Q: The target is a PadR family transcriptional regulator from an Acidobacteriota bacterium: MGIRIRLSHPTLAILDALLAHPAQWHHGYAISLQTSIPSGTLYPILMRLDKRGWLETRWENSVPQGRPRRHLYRLTGAGREWAREELRAAQQREFWKPAASQA

The starting nanobody, numbered sequentially along its chain, is: QVQLVESGGGSVQAGGSLRLSCAASGNTLSSYNLGWFRQAPGKEREGVAALFPKLGATYYADSVKGRFTVSLDNAKNTVYLQMNSLKPEDTALYYCAAKEPISYNLRSLKDTEHYWGQGTQVTVSA

The two are predicted to dock like this:
């Protein structure tokens, strides 16, 4: 099978952020701040990852009096393994890419 | 900037072993994706082995898997390539390389070039 899902740089950034603390639940706005990805780009990516089973989501249990409503996001176990492989593949591609002409 | 100096090359008979060393100065190797490349006469440079300390990952070319091992000694700031069961086709100039990992969370690191050593010759006679 030679077809592979192409991941955008924003998607890779989100995966990198979530893998830094894989057991934690993350607010979407915290991911946005950490990655510098605006909400209009961020949330569609989170929704796609969730739909594919790579993320799990829930509402906060303890209700801080904050607004807005707070979804929490975390990689699933399968999502963590998938994300590690995607980031590894991206790093390997860049490492093995021939340096610009060795001359 | 990191500077890399390879050593440990030489001549050996087929079936023998060599350990290549790549000592670094100027920065800590554990911050980099690391690896070994080789170039035989008349051929293009090819990847041999890689170690990505931040990701905890290693990679080996199929032609060397099971025979070569890459490792990092943080205290000595040195990356090694242990080469066992050497074959004549392993004859090449071996280069150590370091490259900053791409950080998708940071806005800065794009298309950084590899840092290369001068290379160390490995010759395996039949």
């Amino acid at each position: 099978m030679g077809i592979r899902i192409r991941l955008s740089h924003p998607t890779l950034a989100i995966l990198d952020a979530l893998l830094a603390h894989p057991a934690q639940w993350h607010h979407g706005y915290a991911i946005s701040l950490q990655t510098s990805i605006p909400s209009g780009t961020l949330y569609p990516i989170l929704m796609r990852l969730d739909k594919r089973g790579w993320l799990e989501t829930r509402w906060e249990n303890s209700v801080p009096q904050g607004r807005p409503r707070r979804h929490l996001y975390r990689l699933t176990g399968a999502g963590r393994e998938w994300a590690r492989e995607e980031l590894r593949a991206a790093q390997q591609r860049e490492f093995w890419k021939p340096a610009a002409s060795q001359a | 900037q990191v500077q890399l100096v390879e050593s440990g090359g030489g001549s050996v008979q087929a079936g023998g072993s060599l350990r290549l060393s790549c000592a670094a100065s100027g920065n800590t190797l554990s911050s980099y994706n690391l690896g070994w490349f080789r170039q035989a006469p008349g051929k293009e440079r090819e990847g041999v082995a890689a170690l990505f300390p931040k990701l905890g990952a290693t990679y080996y070319a199929d032609s060397v898997k099971g025979r070569f091992t890459v490792s990092l000694d943080n205290a000595k700031n040195t990356v090694y390539l242990q080469m066992n069961s050497l074959k004549p086709e392993d004859t090449a100039l071996y280069y150590c390389a370091a490259k900053e990992p791409i950080s998708y969370n940071l806005r800065s690191l794009k298309d950084t070039e590899h840092y290369w050593g001068q290379g160390t010759q490995v010759t395996v006679s039949a």

A: All structures and binding effects here are model predictions, so experiments might show something different.

Q: Where does the binder's Asn105→Ala mutation stand against the starting design, our first baseline?

A: Level in predicted binding, so it is not kept. In CDR3, Asn105 only grazes the target. Alanine settles against the target's Asp16 and Ala17, and the backbones of binder residues 104 and 105 hydrogen-bond to Asp16. Meanwhile, the binder's Phe52 loses contact with the target's Phe95, which may offset the gain.

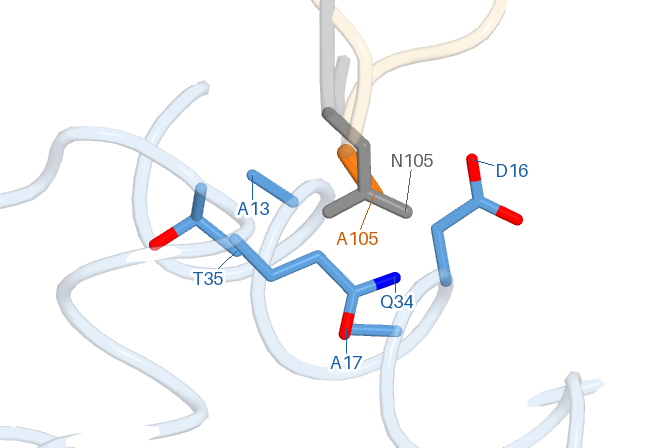
Asn105→Ala near the target's Ala13, Asp16 and Ala17, with the old side chain gray, the new one orange and target residues blue. In every panel, a dashed line is a polar contact in that particular model; the text counts only contacts that most of the models share.

Q: Would Gly56→Asp make the binder hold the target any differently?

A: Yes, more strongly in the prediction, and it becomes the baseline. Neither residue at this CDR2 position keeps steady contact with the target, so contacts don't explain the gain. Aspartate may restrict a loop that glycine leaves flexible.

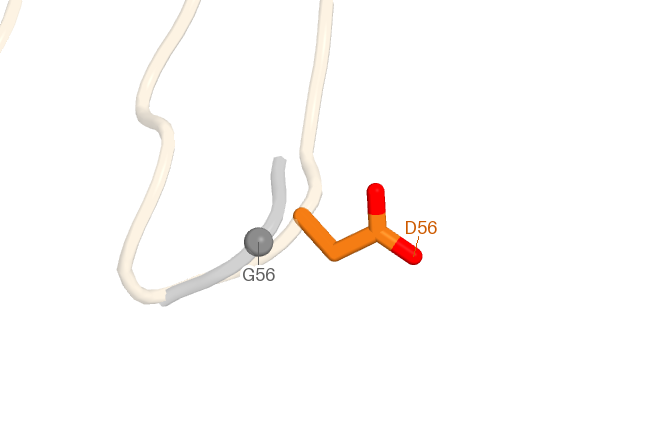
Gly56→Asp, with no target residue close enough to draw.

Q: Is Ile102→Val expected to enhance affinity, reduce it or be neutral?

A: Neutral in the model, and the baseline stays. Either CDR3 residue rests against the target's Glu94 and hydrogen-bonds to its Gln91 through the backbone, so isoleucine's extra carbon seems dispensable. A backbone hydrogen bond also appears between the binder's Leu55 and the target's Arg88, without evident benefit.

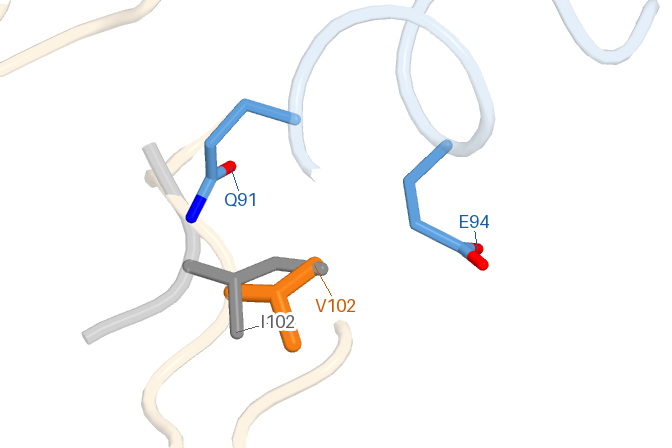
Ile102→Val beside the target's Gln91 and Glu94.

Q: How does Phe52→Leu with Asn105→Ala compare with the baseline?

A: Ahead in predicted binding, and both carry forward. In CDR2, Phe52 lies against the target's Gln91, Gln92 and Phe95, whereas the smaller leucine meets Arg88. Ala105 again nestles against the target's Asp16 and Ala17, and backbone hydrogen bonds form from binder residues 104 and 105 to Asp16 and from Leu55 to Arg88. The binder's Trp116 leaves the target's Pro98. Alanine alone was neutral earlier, which points to leucine or the pairing, though leucine is never tried alone.

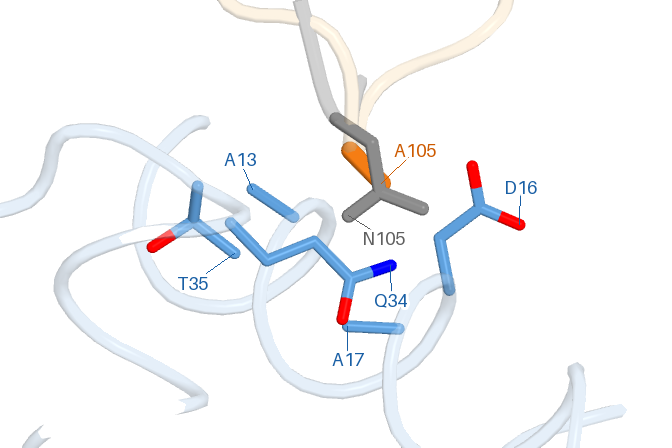
Asn105→Ala with the target's Ala13, Asp16, Ala17, Gln34 and Thr35.

Q: Does Tyr59→Glu change how well the target is bound?

A: Yes, binding is predicted to weaken, so Tyr59 stays. Glutamate at this CDR2 position still reaches the target's Gln92 and Trp96, but a charged carboxylate is probably a poorer partner for them than a broad aromatic ring. The binder's Leu55 also loses its backbone hydrogen bond to the target's Arg88.

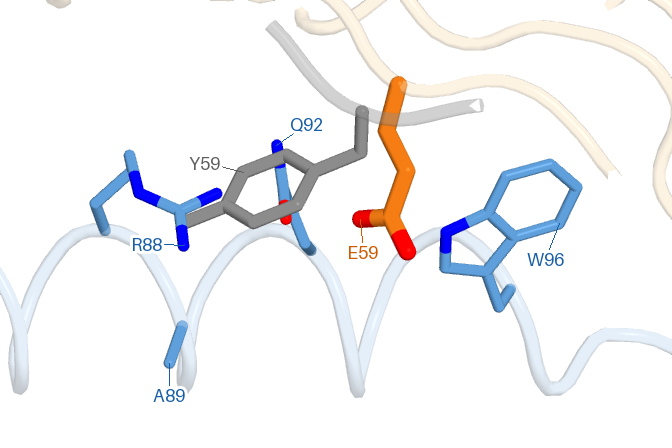
Tyr59→Glu near the target's Arg88, Gln92 and Trp96.

Q: How would you classify Ile102→Val with Tyr104→Trp?

A: Neutral for predicted affinity, and neither is adopted. Valine preserves isoleucine's contacts. In CDR3, Tyr104 sits among the target's His9, Leu12, Ala13, Asp16, Leu87 and Ala90. Tryptophan fills much the same site and keeps the backbone bond to Asp16, adding a hydrogen bond to His9 and contact with Gln91. The site appears to accept either large aromatic.

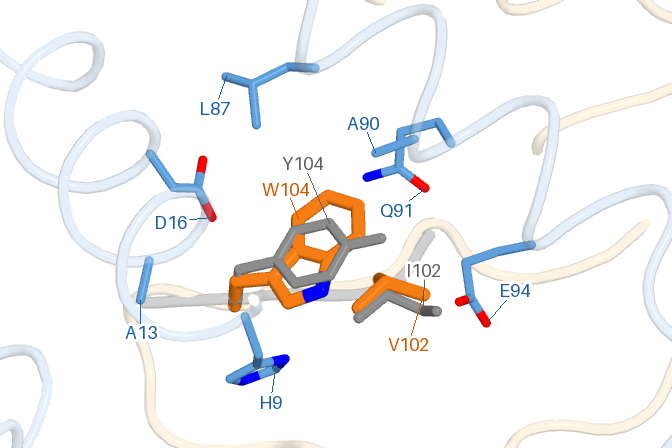
Tyr104→Trp and Ile102→Val with the target's His9, Asp16, Leu87, Gln91 and Glu94.

Q: Where does a candidate with Leu34→Met, Leu55→Arg and Ala98→Glu stand?

A: Far behind in predicted binding, so it is dropped. Arg55 gains a salt bridge to the target's Asp16, but gives up leucine's contact with Gln91 and backbone bond to Arg88. In CDR1, Met34 only skims the target's Phe95, as leucine does. In CDR3, Glu98 brings a charge to the edge of that same hydrophobic ring, where alanine makes no steady contact. The blame can't be assigned, but the salt bridge does not rescue the combination.

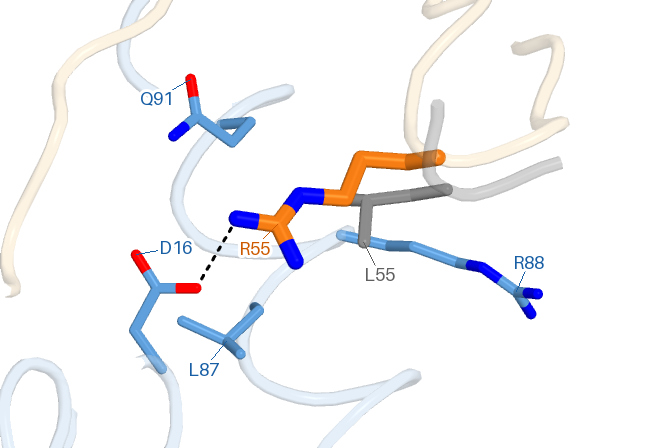
Leu55→Arg with the target's Asp16, Leu87, Arg88 and Gln91.

Q: Would Ile102→Val, Leu106→Asn and Asp111→Pro together alter binding?

A: Yes, the model expects it to strengthen, and these CDR3 mutations join the baseline. Valine retains the contacts with the target's Gln91 and Glu94. Positions 106 and 111 make no lasting contact before or after, and the binder's Leu109 comes off the target's His9, so contacts offer no explanation. Proline might stiffen the loop, and asparagine may suit an exposed position, but neither is isolated.

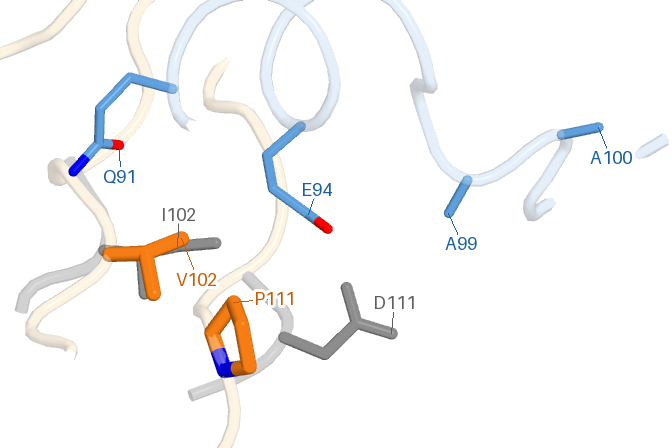
Ile102→Val and Asp111→Pro with the target's Gln91, Glu94, Ala99 and Ala100.

Q: Do Ser103→Asp and Leu109→Gly count as enhancing, reducing or neutral?

A: Neutral for computed affinity, leaving the baseline unchanged. In CDR3, Ser103 brushes the target's Asp16, and aspartate puts a like charge near it. Position 109 has no steady contact either way. The binder's Arg107 now meets the target's Ser36, and its Lys99 swaps packing against the target's Glu94 for a hydrogen bond to that residue's backbone.

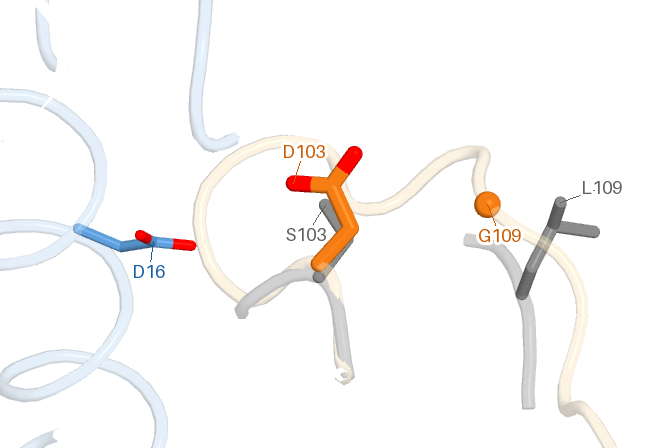
Ser103→Asp and Leu109→Gly, with the target's Asp16.

Q: How does Gly35→Asp with Val102→Pro and Tyr104→His compare?

A: Far behind in predicted binding, and it is discarded. The model cannot place this candidate reliably, so only the old contacts offer clues. Aspartate adds bulk and charge where CDR1's Gly35 skirts the target's Phe95. Proline lacks a backbone NH and could disturb position 102's bond to the target's Gln91, while histidine would fill less of Tyr104's site.

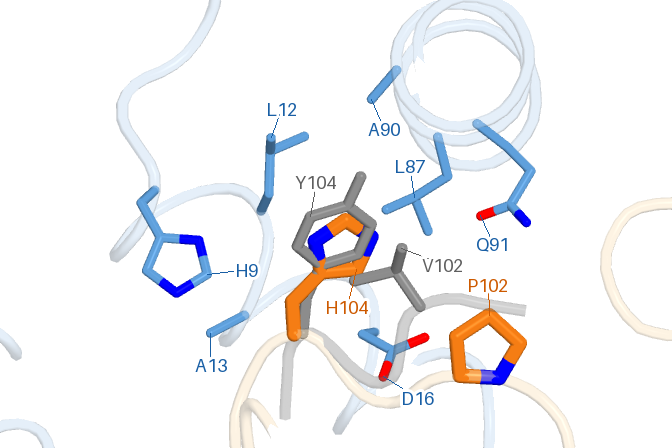
Tyr104→His and Val102→Pro with the target's His9, Leu12, Asp16, Leu87 and Gln91.

Q: Would Asn33→Arg, Tyr59→Gly and Arg107→Tyr make any difference to binding?

A: Yes, it is predicted to be much weaker, so none is kept. The new arrangement is too uncertain to read. In the baseline, CDR1's Asn33 hydrogen-bonds to the target's Gln91 and touches Phe95, a fit that long arginine might spoil. Glycine removes the ring that Tyr59 lays against the target's Gln92, while Arg107 has only glancing contacts to lose. Any of these mutations could contribute.

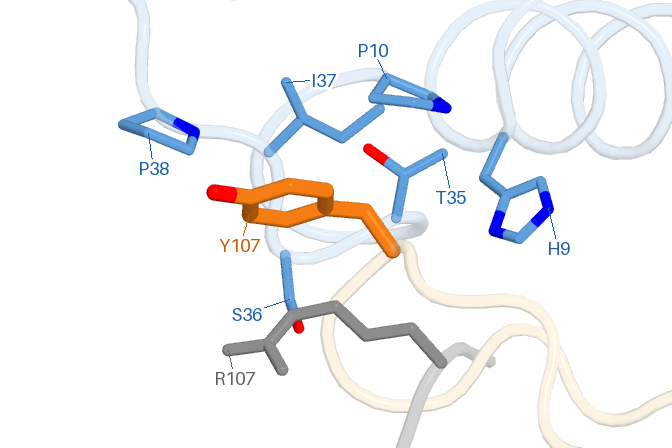
Arg107→Tyr near the target's His9, Thr35 and Ser36.

Q: Which class fits Gly35→Leu with Tyr59→Thr and Tyr104→His?

A: Strongly affinity-reducing in the prediction, and the baseline holds. No trustworthy binding geometry emerges. Leucine could crowd the target's Phe95 where glycine takes little room, and both tyrosines give way to smaller residues that may cover less of the target's Gln92 and the site around its Leu12. Their separate effects are unknown.

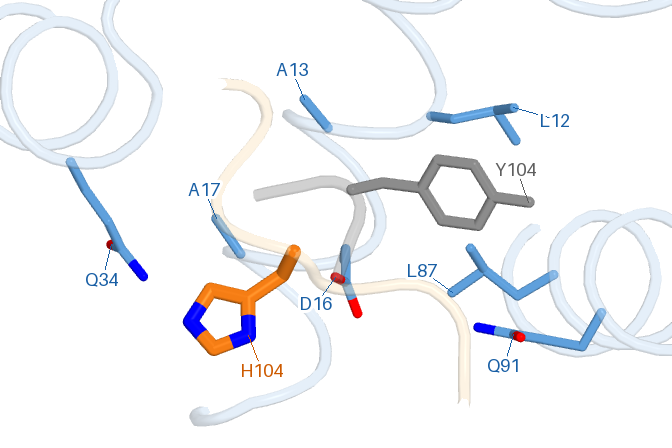
Tyr104→His laid onto the baseline's pose, near the target's Leu12, Ala13, Asp16 and Leu87.

Q: Where do Asn33→Arg, Pro101→Arg and Tyr104→Gly leave the binder?

A: Far behind the baseline in predicted binding, so they are set aside. The model finds no convincing placement. Glycine removes Tyr104's entire side chain, and arginines replace Asn33, which bonds to the target's Gln91, and Pro101, which grazes it and may shape CDR3. An emptied aromatic site is a plausible cause, but not an isolated one.

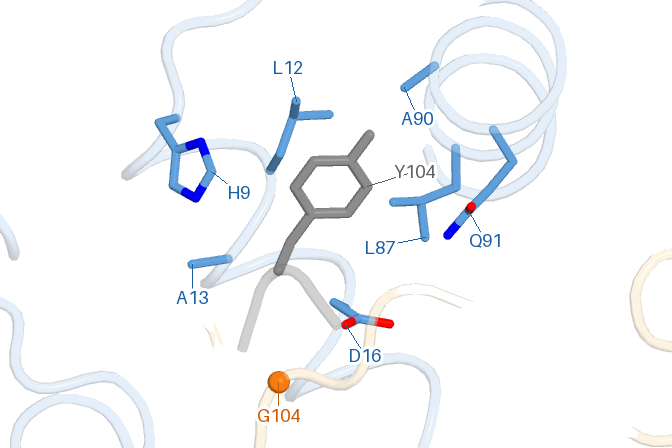
Tyr104→Gly laid onto the baseline's pose, among the target's His9, Leu12, Leu87 and Ala90.

Q: Would Ser103→Asp, Arg107→Ser and Leu109→Gly change the hold on the target?

A: Yes, it is predicted to tighten, and this becomes the baseline. The same candidate without Arg107→Ser was neutral, so serine makes the difference in this setting. Arg107 skims the target's His9, Thr35 and Ser36, while serine makes no steady contact. However, the binder's Gly109 now hydrogen-bonds through its backbone to the target's His9, and its Asn106 bonds to the target's Gln34. Removing arginine's bulk may let CDR3 settle, even with Asp103 near the target's like-charged Asp16.

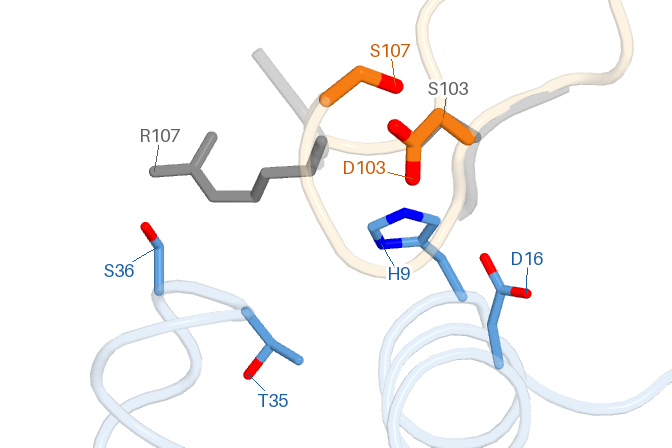
Arg107→Ser and Ser103→Asp with the target's His9, Asp16, Thr35 and Ser36.

Q: How would you class Leu52→Phe with Asp103→Glu and Ser108→Asn?

A: Affinity-reducing in the model, so it is not adopted. Phe52 returns to the target's Gln91, Gln92 and Phe95, abandoning Arg88, and Glu103 only grazes the target's Asp16. Asn108 loses serine's backbone bond to the target's His9. Hydrogen bonds from the binder's Asp56 backbone to the target's Arg88 and from its Asn106 to the target's Gln34 also vanish. This fits a preference for leucine at 52 without proving it.

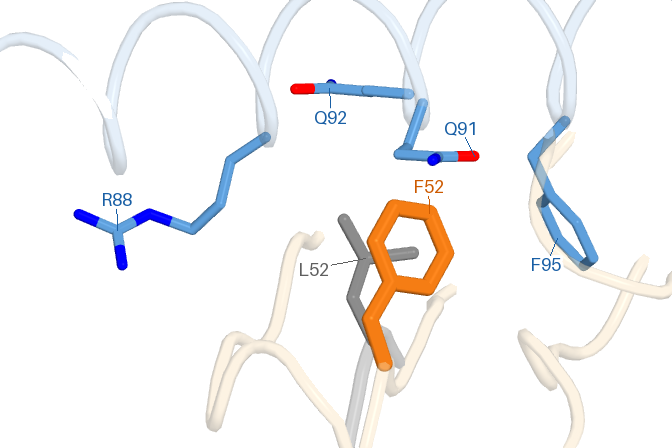
Leu52→Phe with the target's Arg88, Gln91, Gln92 and Phe95.

Q: Where does Asp103→Asn with Ala105→Leu and Ser108→Asn stand?

A: Behind in predicted binding, and the baseline remains. Asn103 removes the like-charge pairing with the target's Asp16. Leu105 keeps touching the target's Asp16 and Ala17 and reaches Thr35, but loses alanine's backbone bond to Asp16. The bonds from binder positions 56, 106 and 108 disappear again. Larger side chains may push the loop out of place, though no single mutation can be blamed.

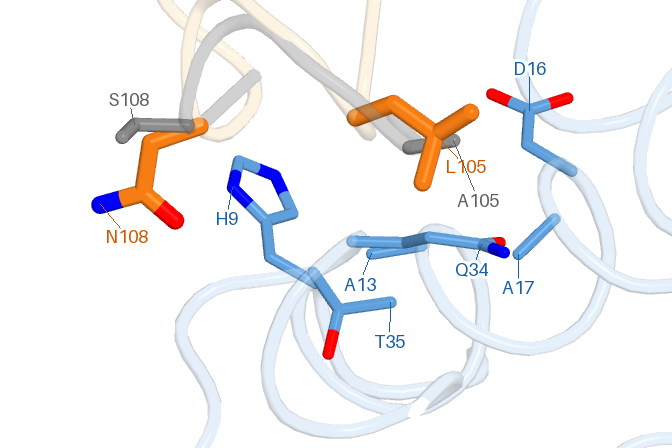
Ala105→Leu and Ser108→Asn with the target's His9, Asp16, Ala17 and Thr35.

Q: Which design comes out best overall?

A: The baseline carrying Phe52→Leu, Gly56→Asp, Ile102→Val, Ser103→Asp, Asn105→Ala, Leu106→Asn, Arg107→Ser, Leu109→Gly and Asp111→Pro. It is predicted to bind far better than the start, with a confidently modelled interface: QVQLVESGGGSVQAGGSLRLSCAASGNTLSSYNLGWFRQAPGKEREGVAALLPKLDATYYADSVKGRFTVSLDNAKNTVYLQMNSLKPEDTALYYCAAKEPVDYANSSGKPTEHYWGQGTQVTVSA

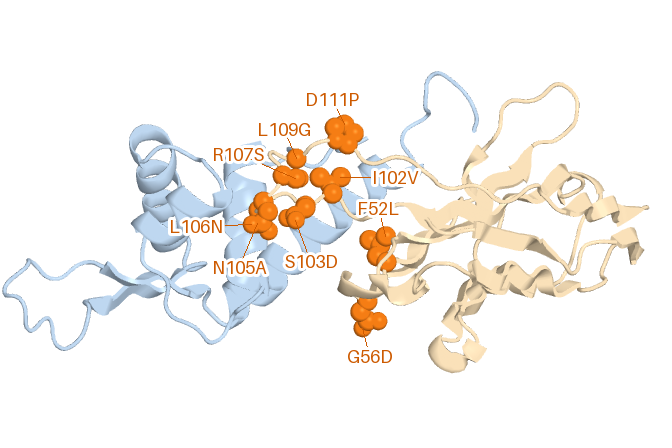
The final complex, with the target pale blue, the binder pale orange and side chains that differ from the start as orange spheres.

Q: What does this target want from a binder?

A: The predictions favor a large aromatic, tyrosine or tryptophan, at binder position 104, set among the target's His9, Leu12, Ala13, Leu87 and Ala90. Around it they favor compact residues such as Ala105, Ser107, Ser108 and Gly109, with the CDR3 backbone hydrogen-bonding to the target's Asp16 and His9 and the binder's Asn106 reaching its Gln34. Valine or isoleucine serves at 102.

Along the target's helix from Arg84 to Trp96, they favor the binder's Leu52, Leu55 and Asp56 near Arg88, Tyr59 against Gln92, and Asn33 bonded to Gln91. The binder's Phe37, Ala50, Lys99 and His114 surround the target's Phe95, though they are never varied.

The predictions disfavor glutamate at 59. More tentatively, because these mutations come in groups, they disfavor shrinking 59 or 104, enlarging 35, 105 or 108, and placing arginine at 33 or 55.